# Side-chain replacements in a minibinder for the STY1053 family phage-associated protein

The starting design is a 65-residue minibinder whose two helices lie along a helical stretch of the target, an STY1053 family phage-associated protein from Enterobacteriaceae. All structures and binding outcomes here are computed from models of the complex, not measured.

Target sequence: MKYLVTSGAVLRFTDGSQVELTPGVHSFEKYVTEHWAFSAHARAIDEDEIKQNQGGEDLSQKIAELESTITGLQQQVDEKDSAITGLQQQVDDLTDKLASQEAGNAKKQPSTNK

Starting binder sequence: SILERIEEGLKENRELAERIKELAEEMLREYGGELSEERIERFERRVERNERIIERIERLLERLN

Structure prediction before any mutation:
């Protein structure tokens, strides 16, 4: 039987073992489903419930797709911001070189180090 | 030129950040009743984060002018 985990949790058992519940659809062994806190974080679903919940049921899929799109776009924004910062540093470096070159008025570069 | 690349990148990034705001606001408006409080807060922070990104970009674009 499959269960929909609606919120994350860690279930602790009397033998000291722990089972982590992560959001999503999972199968669990019977002893996990019998934990007193399990029903607060998960509910049973059948495959028929999943299949018959089409059309208007697409809310979960639409939410996941929108969240995935947002996450992907945010990654692109972050990457482009880093690239722009690098280019800004290049501009600053070149500007400093030009100012030094004008102040020195002809002295090009000092001898090259190795 | 490198300054033109910076300007183009800033404009593209502004458009992406505005799109993220639109989608996050759509998520909150259209699906907020289906979201946990934690997820709602994450999307609200996403809107705020991208508002700051847009403001920073607009300041940088003004300096390039």
């Amino acid at each position: 039987m499959k269960y929909l985990v609606t919120s994350g949790a860690v279930l602790r058992f009397t033998d000291g073992s722990q089972v982590e519940l992560t959001p999503g659809v999972h199968s669990f062994e019977k002893y996990v489903t019998e934990h007193w806190a399990f029903s607060a974080h998960a509910r049973a679903i059948d495959e028929d419930e999943i299949k018959q919940n089409q059309g208007g049921e697409d809310l979960s899929q639409k939410i996941a797709e929108l969240e995935s799109t947002i996450t992907g776009l945010q990654q692109q924004v972050d990457e482009k911001d880093s690239a722009i910062t690098g280019l800004q540093q290049q501009v600053d470096d070149l500007t400093d070189k030009l100012a030094s070159q004008e102040a020195g008025n002809a002295k090009k570069q000092p001898s090259t180090n190795k | 030129s490198i300054l033109e690349r910076i300007e183009e990148g800033l404009k593209e990034n502004r458009e992406l950040a505005e799109r993220i705001k639109e989608l996050a606001e759509e998520m909150l408006r259209e699906y907020g009743g289906e979201l946990s409080e934690e997820r709602i807060e994450r999307f609200e922070r996403r809107v705020e984060r991208n508002e700051r990104i847009i403001e920073r970009i607009e300041r940088l674009l003004e300096r390039l002018n």

The binder's first helix follows a largely hydrophobic stripe on the target, from Val91 and Leu87 past Ile84, Val77 and Leu73 to Leu66, Ile63 and Leu59. Its second helix runs alongside, supplying salt bridges to the target's Glu67, Asp78 and Asp81 and a hydrogen bond to Gln74. Each candidate is built on the best design so far and compared with it.

## R46L

Binder Arg46 rests against target Ile70 and Gln74. Is R46L predicted to weaken binding?

No, binding looks unaffected, and the starting design stays. Leucine still meets target Gln74 but loses Ile70, which suggests that neither this contact nor the positive charge is essential.

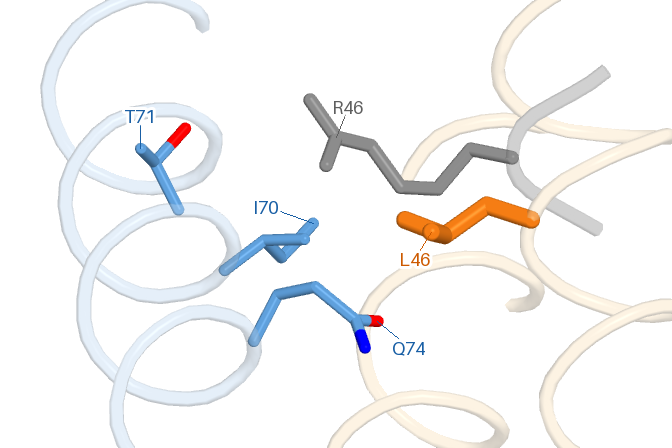
R46L near target Ile70, Thr71 and Gln74, with the old side chain gray, the new one orange and target residues blue. Here and below, any dashes link polar atoms that lie close in one sampled model; the text follows the consensus of the predictions, so the two can differ.

## L35Y

Leu35, in the binder's loop, touches target Ile63. Does the L35Y candidate outperform the best design so far?

No, it is predicted to underperform. The model cannot place the binder reliably, so the new contacts are unknown. A large ring may fit poorly at the turn between the helices.

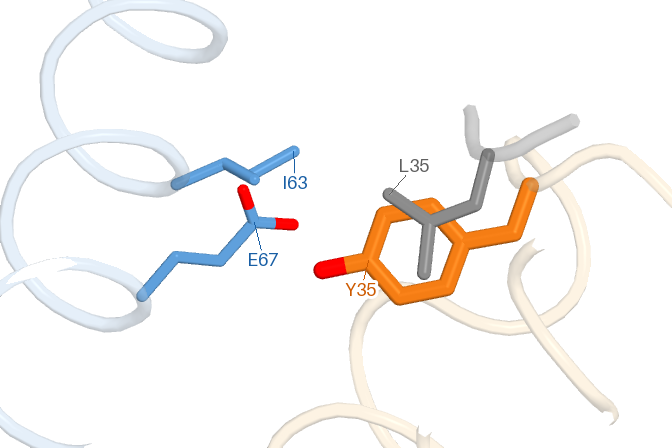
L35Y beside target Ile63 and Glu67.

## N13H

Binder Asn13 hydrogen-bonds to the backbone of target Val77 and lies against Val77 and Lys80. So if I introduce N13H, does binding go down?

Yes, predicted binding drops, and Asn13 stays. The modelled arrangement is too uncertain to interpret, but histidine's bulkier ring may be unable to reproduce the small amide's backbone bond.

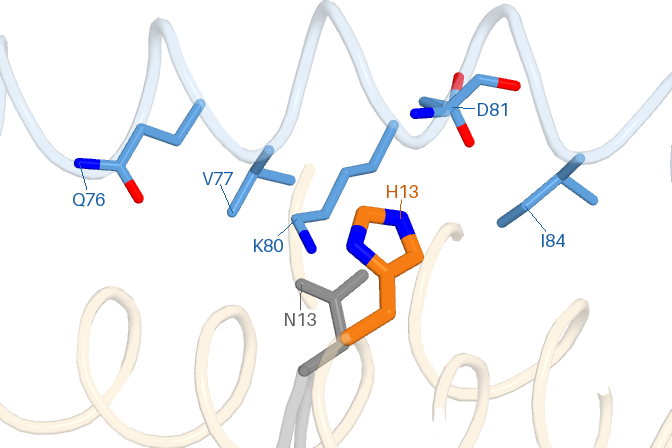
N13H with target Gln76, Val77, Lys80, Asp81 and Ile84.

## I20W

Binder Ile20 sits mid-interface against target Leu73, Gln74 and Val77. Does I20W strengthen binding?

No, computed binding gets weaker, and the replacement is dropped. No dependable model of the complex emerges. Tryptophan is plausibly too large for a spot where the helices approach closely.

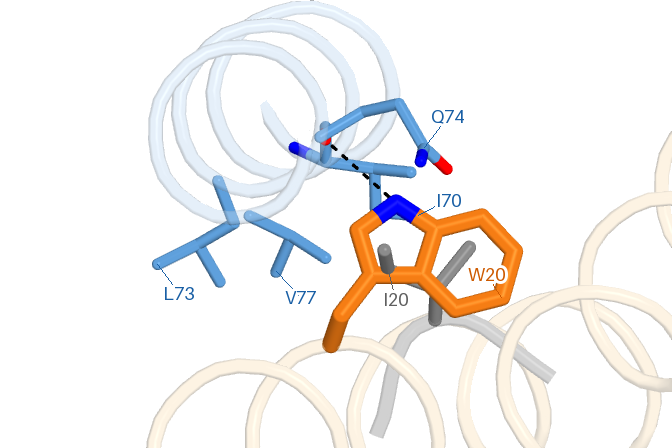
I20W among target Ile70, Leu73, Gln74 and Val77.

## G9A

Binder Gly9 only grazes target Lys80 and Ile84. If I am considering ordering G9A, should I expect better or worse binding?

Neither; the prediction is about the same, so glycine stays. The added methyl reaches target Ile84, while binder Glu26 loses touch with target Leu66. There seems to be room for alanine but little to gain.

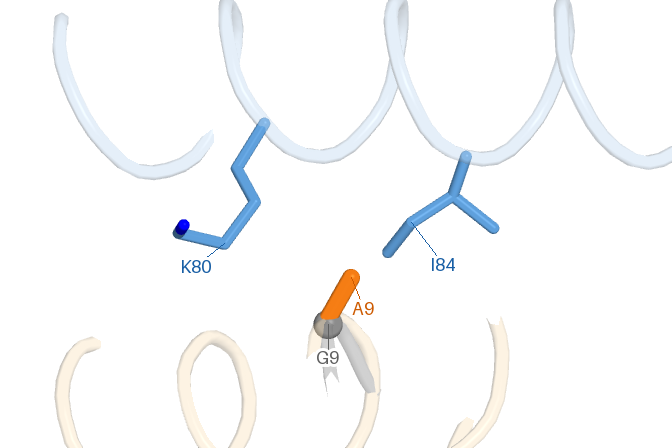
G9A near target Lys80 and Ile84, with the old binder laid onto the new pose.

## R39Y

Binder Arg39 forms a salt bridge with target Glu67. What is the expected outcome of R39Y?

Probably unchanged binding, and Arg39 remains. Tyrosine gives up the bridge and leans on target Ile63. Binder Ile20 gains target Ile70 and binder Phe43 gains Leu66, while the binder's Glu26 and Tyr31 lose contacts. New hydrophobic packing may offset the losses.

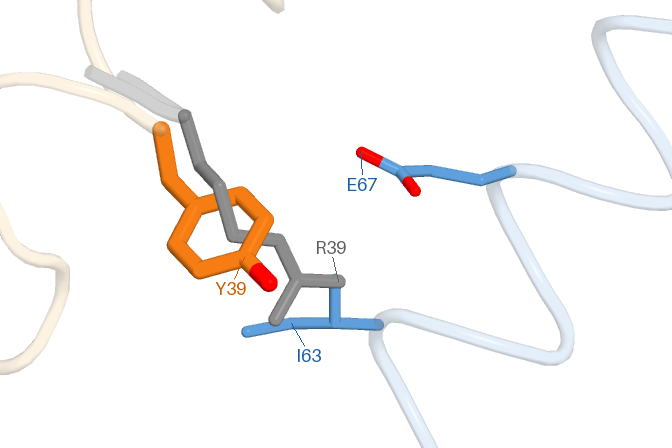
R39Y with target Ile63 and Glu67, the old binder superimposed on the new pose.

## I6L

Binder Ile6 contacts target Leu87 and Gln88. Is I6L expected to weaken binding?

No, it strengthens predicted binding, and this candidate becomes the best design so far. Leucine lies against target Ile84 and Leu87, and binder Asn13 also reaches Ile84. Branching farther from the backbone probably suits this hydrophobic patch, and leucine also favors a helix more than isoleucine does.

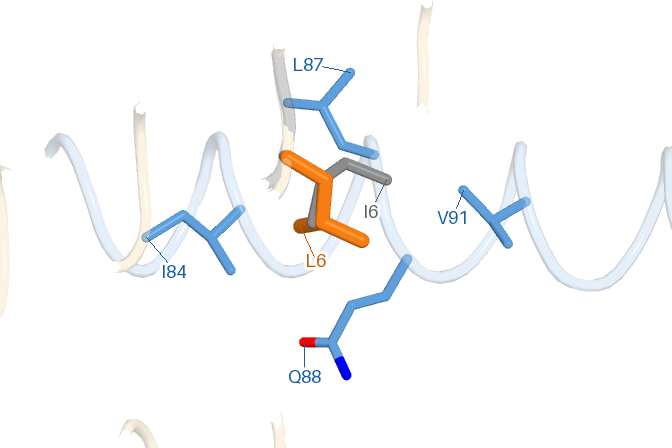
I6L with target Ile84, Leu87, Gln88 and Val91, the old binder laid onto the new pose.

## L23F

Binder Leu23 nestles against target Leu66 and Ile70. Does the L23F candidate outperform the best design so far?

No, it underperforms in the prediction, so leucine stays. The ring meets target Thr69, Ile70 and Leu73 but leaves Leu66. Binder Met27 loses target Glu67, and binder Tyr31 loses Ile63 and Leu66, suggesting that the extra bulk unsettles this end of the helix.

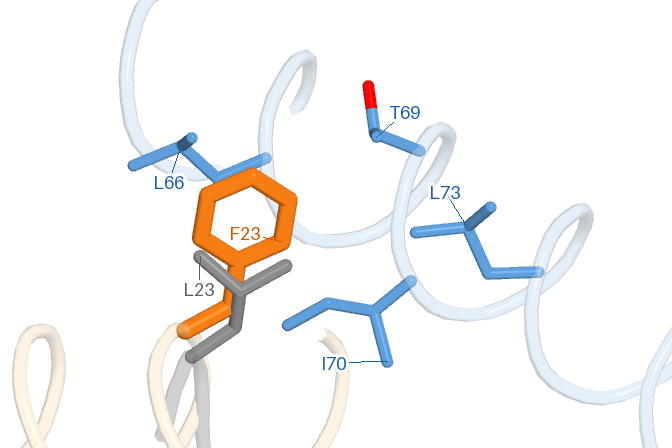
L23F beside target Leu66, Thr69, Ile70 and Leu73.

## Y31W

Binder Tyr31 covers target Leu59, Ile63 and Leu66. If I introduce Y31W, does binding go down?

Yes, it is predicted to drop, and tyrosine is retained. Tryptophan keeps target Leu59 and Leu66 but misses Ile63. Binder Arg39 picks up that residue, while the binder's Leu23, Met27 and Glu34 all shed contacts. Tyrosine's shape appears to match this patch better.

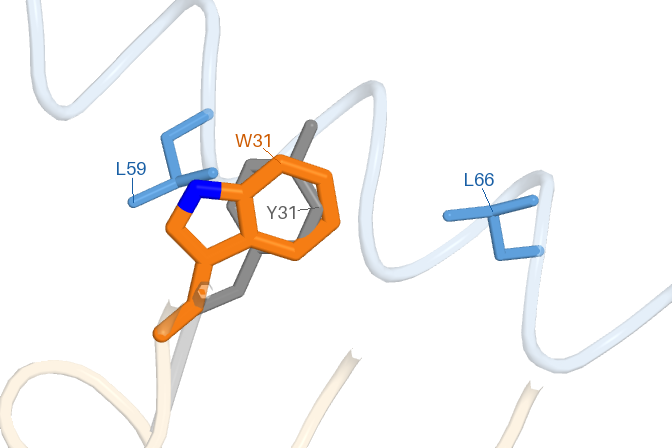
Y31W against target Leu59 and Leu66, with the old binder overlaid on the new pose.

## E26D

Binder Glu26 just brushes target Leu66. Does E26D strengthen binding?

No, modelled binding gets weaker, so Glu26 stays. Aspartate makes no lasting contact with the target. The binder's Leu23, Met27 and Tyr31 lose contacts, though its Arg39 gains target Ile63. Aspartate is a poorer helix former, which may disturb the neighboring side chains.

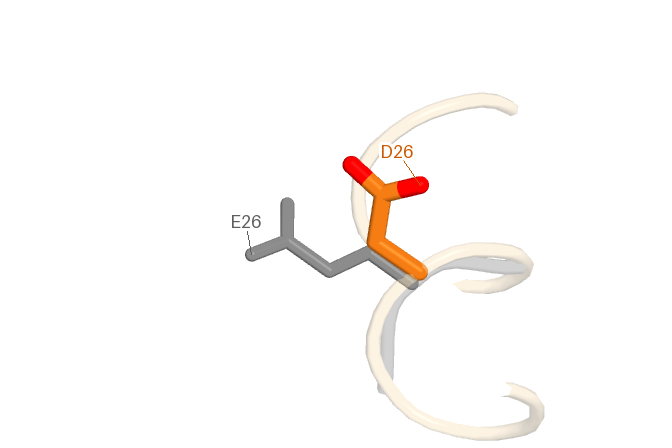
E26D with the old binder laid onto the new pose and no target residue close enough to draw.

## I20P + I53F

Binder Ile20 touches target Leu73, Gln74 and Val77, and binder Ile53 also meets Val77. Would I20P + I53F be a better or worse candidate to order?

Worse; predicted binding drops, and neither replacement is kept. Proline retains only target Leu73, while phenylalanine spreads over Val77, Lys80, Asp81 and Ile84. Despite some gains elsewhere, binder Ile2 comes away from target Leu87, Gln90 and Val91. A proline kink in the first helix is a plausible cause, but the two effects are not separated.

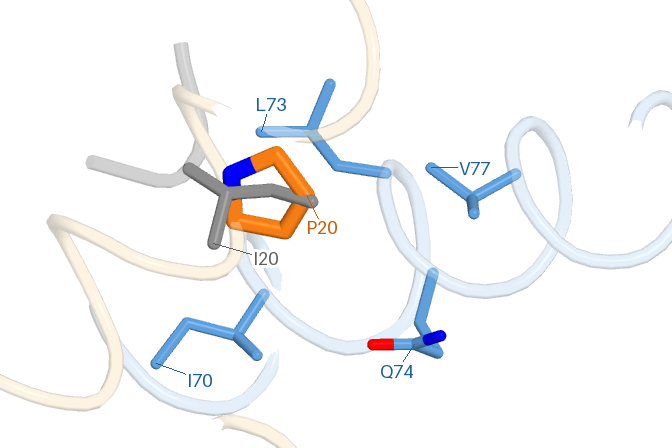
I20P with target Ile70, Leu73, Gln74 and Val77.

## I20V

Binder Ile20 still lies against target Leu73, Gln74 and Val77. What is the expected outcome of I20V?

Probably improved binding, and Val20 joins Leu6 in the best design so far. Valine keeps target Leu73 and Gln74. Binder Ala17 now reaches target Val77 as binder Leu16 leaves it, and binder Met27 gains target Ile70. A slightly smaller side chain may let the helices settle together, consistent with tryptophan's poor showing here.

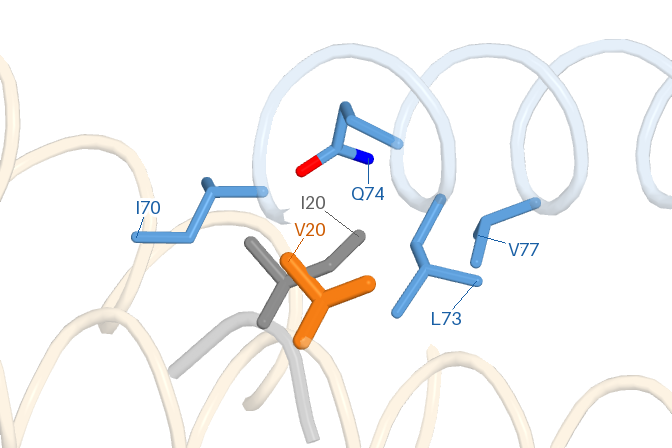
I20V among target Ile70, Leu73, Gln74 and Val77.

## E26Q

Binder Glu26 now rests on target Leu66. Does E26Q weaken binding?

No, predicted binding looks unaffected, and glutamate stays. Glutamine keeps the same contact. Taken with the aspartate result, this suggests that length or helix preference matters more here than charge.

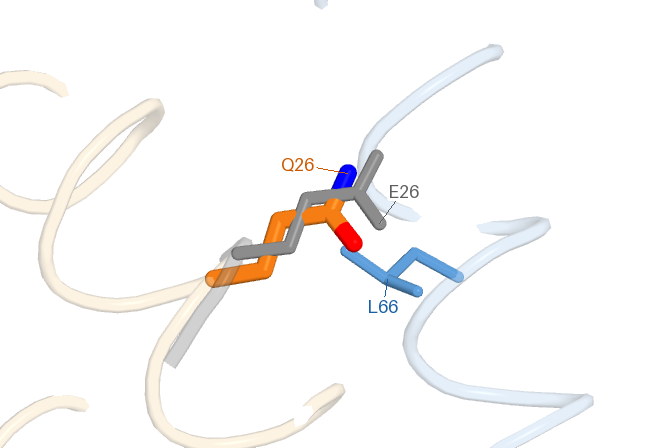
E26Q next to target Leu66.

## R19E + N50I

Binder Arg19 skims target Leu73, and binder Asn50 hydrogen-bonds to target Gln74. Does R19E + N50I outperform the best design so far?

No, it is computed to underperform, and both replacements are set aside. Glutamate touches target Leu73, and isoleucine trades the hydrogen bond for contact with Val77. Binder Leu16 regains target Val77 and binder Arg46 bonds to target Thr71. The lost Gln74 bond, the charge reversal or both could be responsible.

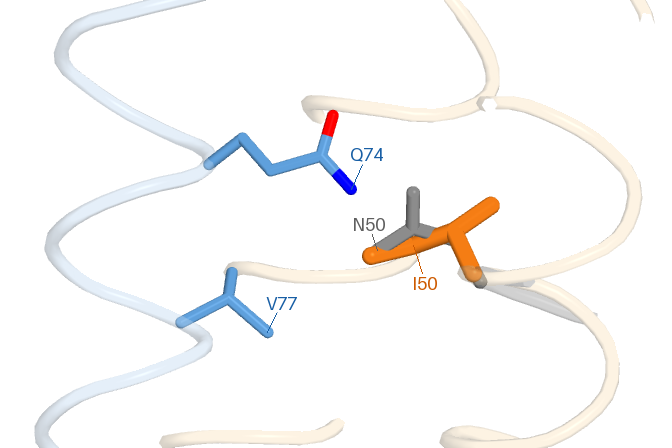
N50I beside target Gln74 and Val77.

## L16E + Y31I

Binder Leu16 lies against target Gln76 and Lys80, and binder Tyr31 against target Leu59, Ile63 and Leu66. If I introduce L16E + Y31I, does binding go down?

Yes, predicted binding falls sharply, and neither is carried forward. Glutamate forms a salt bridge with target Lys80, but isoleucine hardly reaches Ile63. The binder's Ala17, Leu23 and Met27 lose hydrophobic contacts, although its Leu35 and Arg39 gain target Ile63. Losing the tyrosine's broad coverage may be costly, though L16E could contribute too.

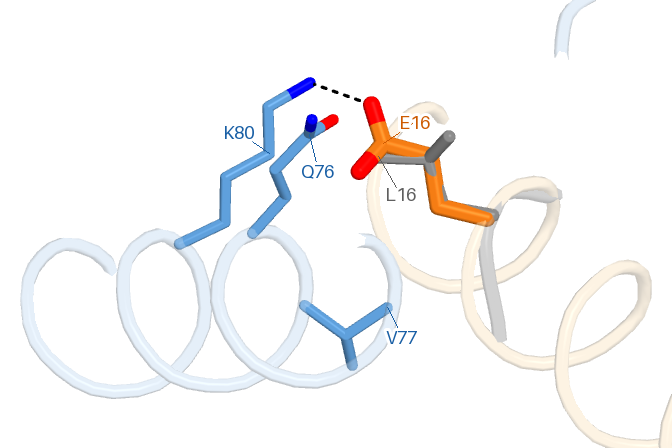
L16E with target Gln76, Val77 and Lys80, the old binder superimposed on the new pose.

## R46K

Binder Arg46 now touches target Gln74 and hydrogen-bonds to it. Does R46K strengthen binding?

No, modelled binding stays about the same, and arginine remains. Lysine gives up target Gln74 and rests on Ile70. As with leucine, the position seems tolerant.

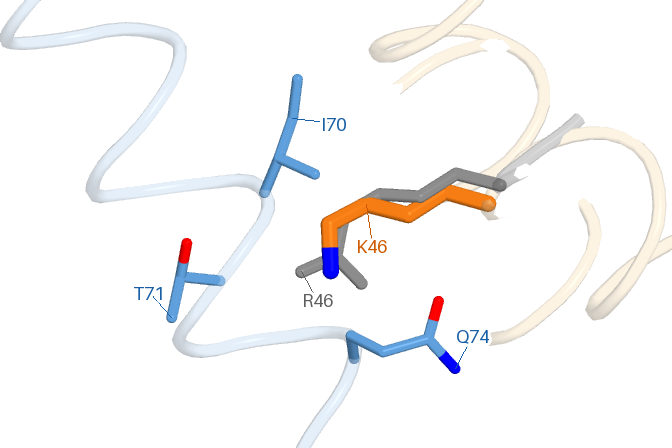
R46K near target Ile70, Thr71 and Gln74.

## A24T + I53Y

Binder Ala24 makes only glancing contact with target Ile70, and binder Ile53 touches target Val77. If I order A24T + I53Y, should I expect better or worse binding?

Better; predicted binding improves, and both replacements enter the best design so far. Threonine remains marginal to target Ile70, which binder Phe43 no longer touches. Tyrosine keeps target Val77 and adds contact and a hydrogen bond with Asp81. A ring tipped with a hydroxyl plausibly suits this boundary between hydrophobic and acidic surface, but neither replacement is tested alone.

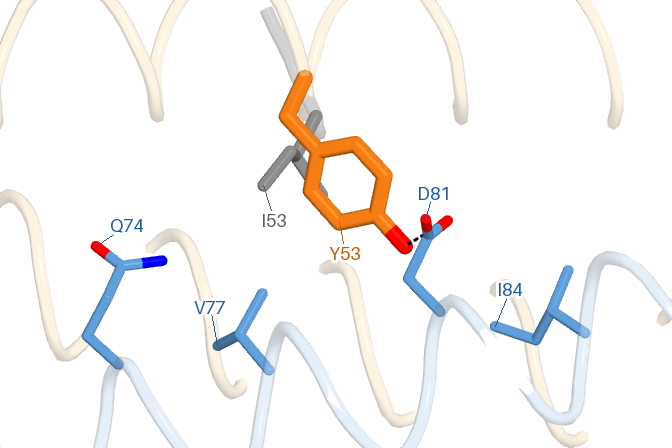
I53Y with target Gln74, Val77, Asp81 and Ile84.

## R5E

Binder Arg5 leans on target Leu87. What is the expected outcome of R5E?

Probably unchanged binding, so Arg5 stays. Glutamate only grazes target Leu87. Arginine has no salt bridge to the target here, which may be why reversing its charge matters little.

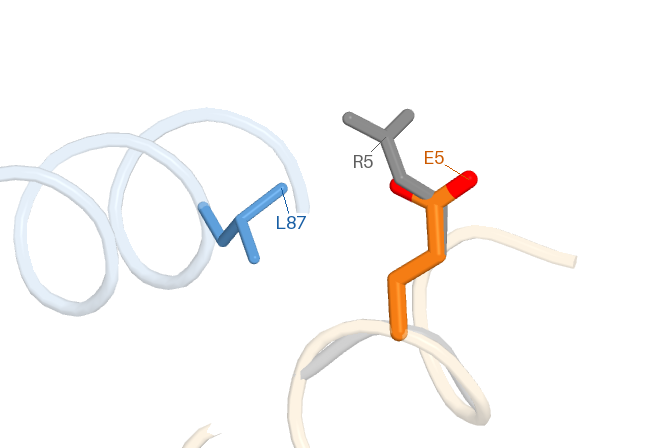
R5E beside target Leu87.

## R5E + R49G

Binder Arg5 touches target Leu87, while binder Arg49 meets target Gln74 and forms a salt bridge with Asp78. Does R5E + R49G weaken binding?

No, binding looks unaffected in the prediction, and both arginines stay. Glutamate contacts target Leu87, and glycine has no persistent partner on the target. Since R5E alone changes little, the Asp78 bridge appears dispensable, perhaps because it is exposed to water.

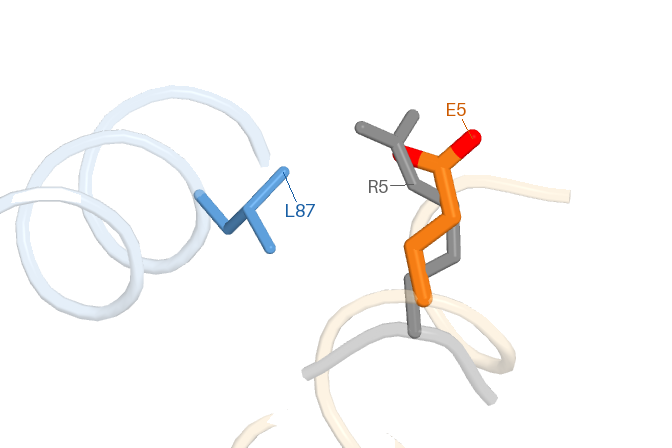
R5E, from the R5E + R49G candidate, next to target Leu87.

## The resulting design

The best design overall carries I6L + I20V + A24T + I53Y. It is predicted to bind far better than the starting design, and its interface is modelled with confidence.

Final binder sequence: SILERLEEGLKENRELAERVKELTEEMLREYGGELSEERIERFERRVERNERYIERIERLLERLN

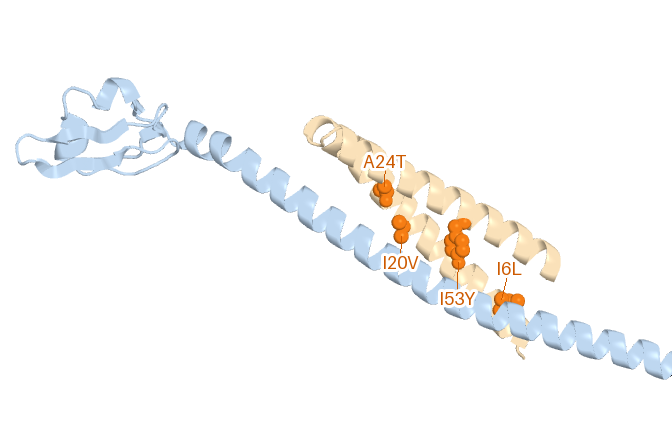
The whole final complex, with the target pale blue, the binder pale orange and side chains that differ from the start as orange spheres.

## What does this target want from a binder?

The predictions favor closely fitted hydrophobic side chains along the binder's first helix. Leucine suits position 6, near target Leu87, and valine suits position 20, against target Leu73 and Gln74. Leucine at 23 and tyrosine at 31 cover the target's stretch from Leu59 to Ile70. Binder Ile2, Leu3, Leu10 and Met27 complete the stripe, though none is varied.

Among the binder's polar contacts, the models favor Asn13 bonded to the backbone of target Val77. Tyr53 bonded to target Asp81 and Asn50 bonded to target Gln74 also look useful, although the evidence comes only from paired replacements. Binder positions 5, 9, 39, 46 and 49 tolerate the changes tried, and position 26 accepts glutamate or glutamine.

The predictions argue against larger rings at binder positions 13, 20, 23, 31 and 35, and against aspartate at 26. Less directly, they discourage proline at 20 and a smaller side chain at 31. Overall they favor a snug fit along the target's helix over added bulk.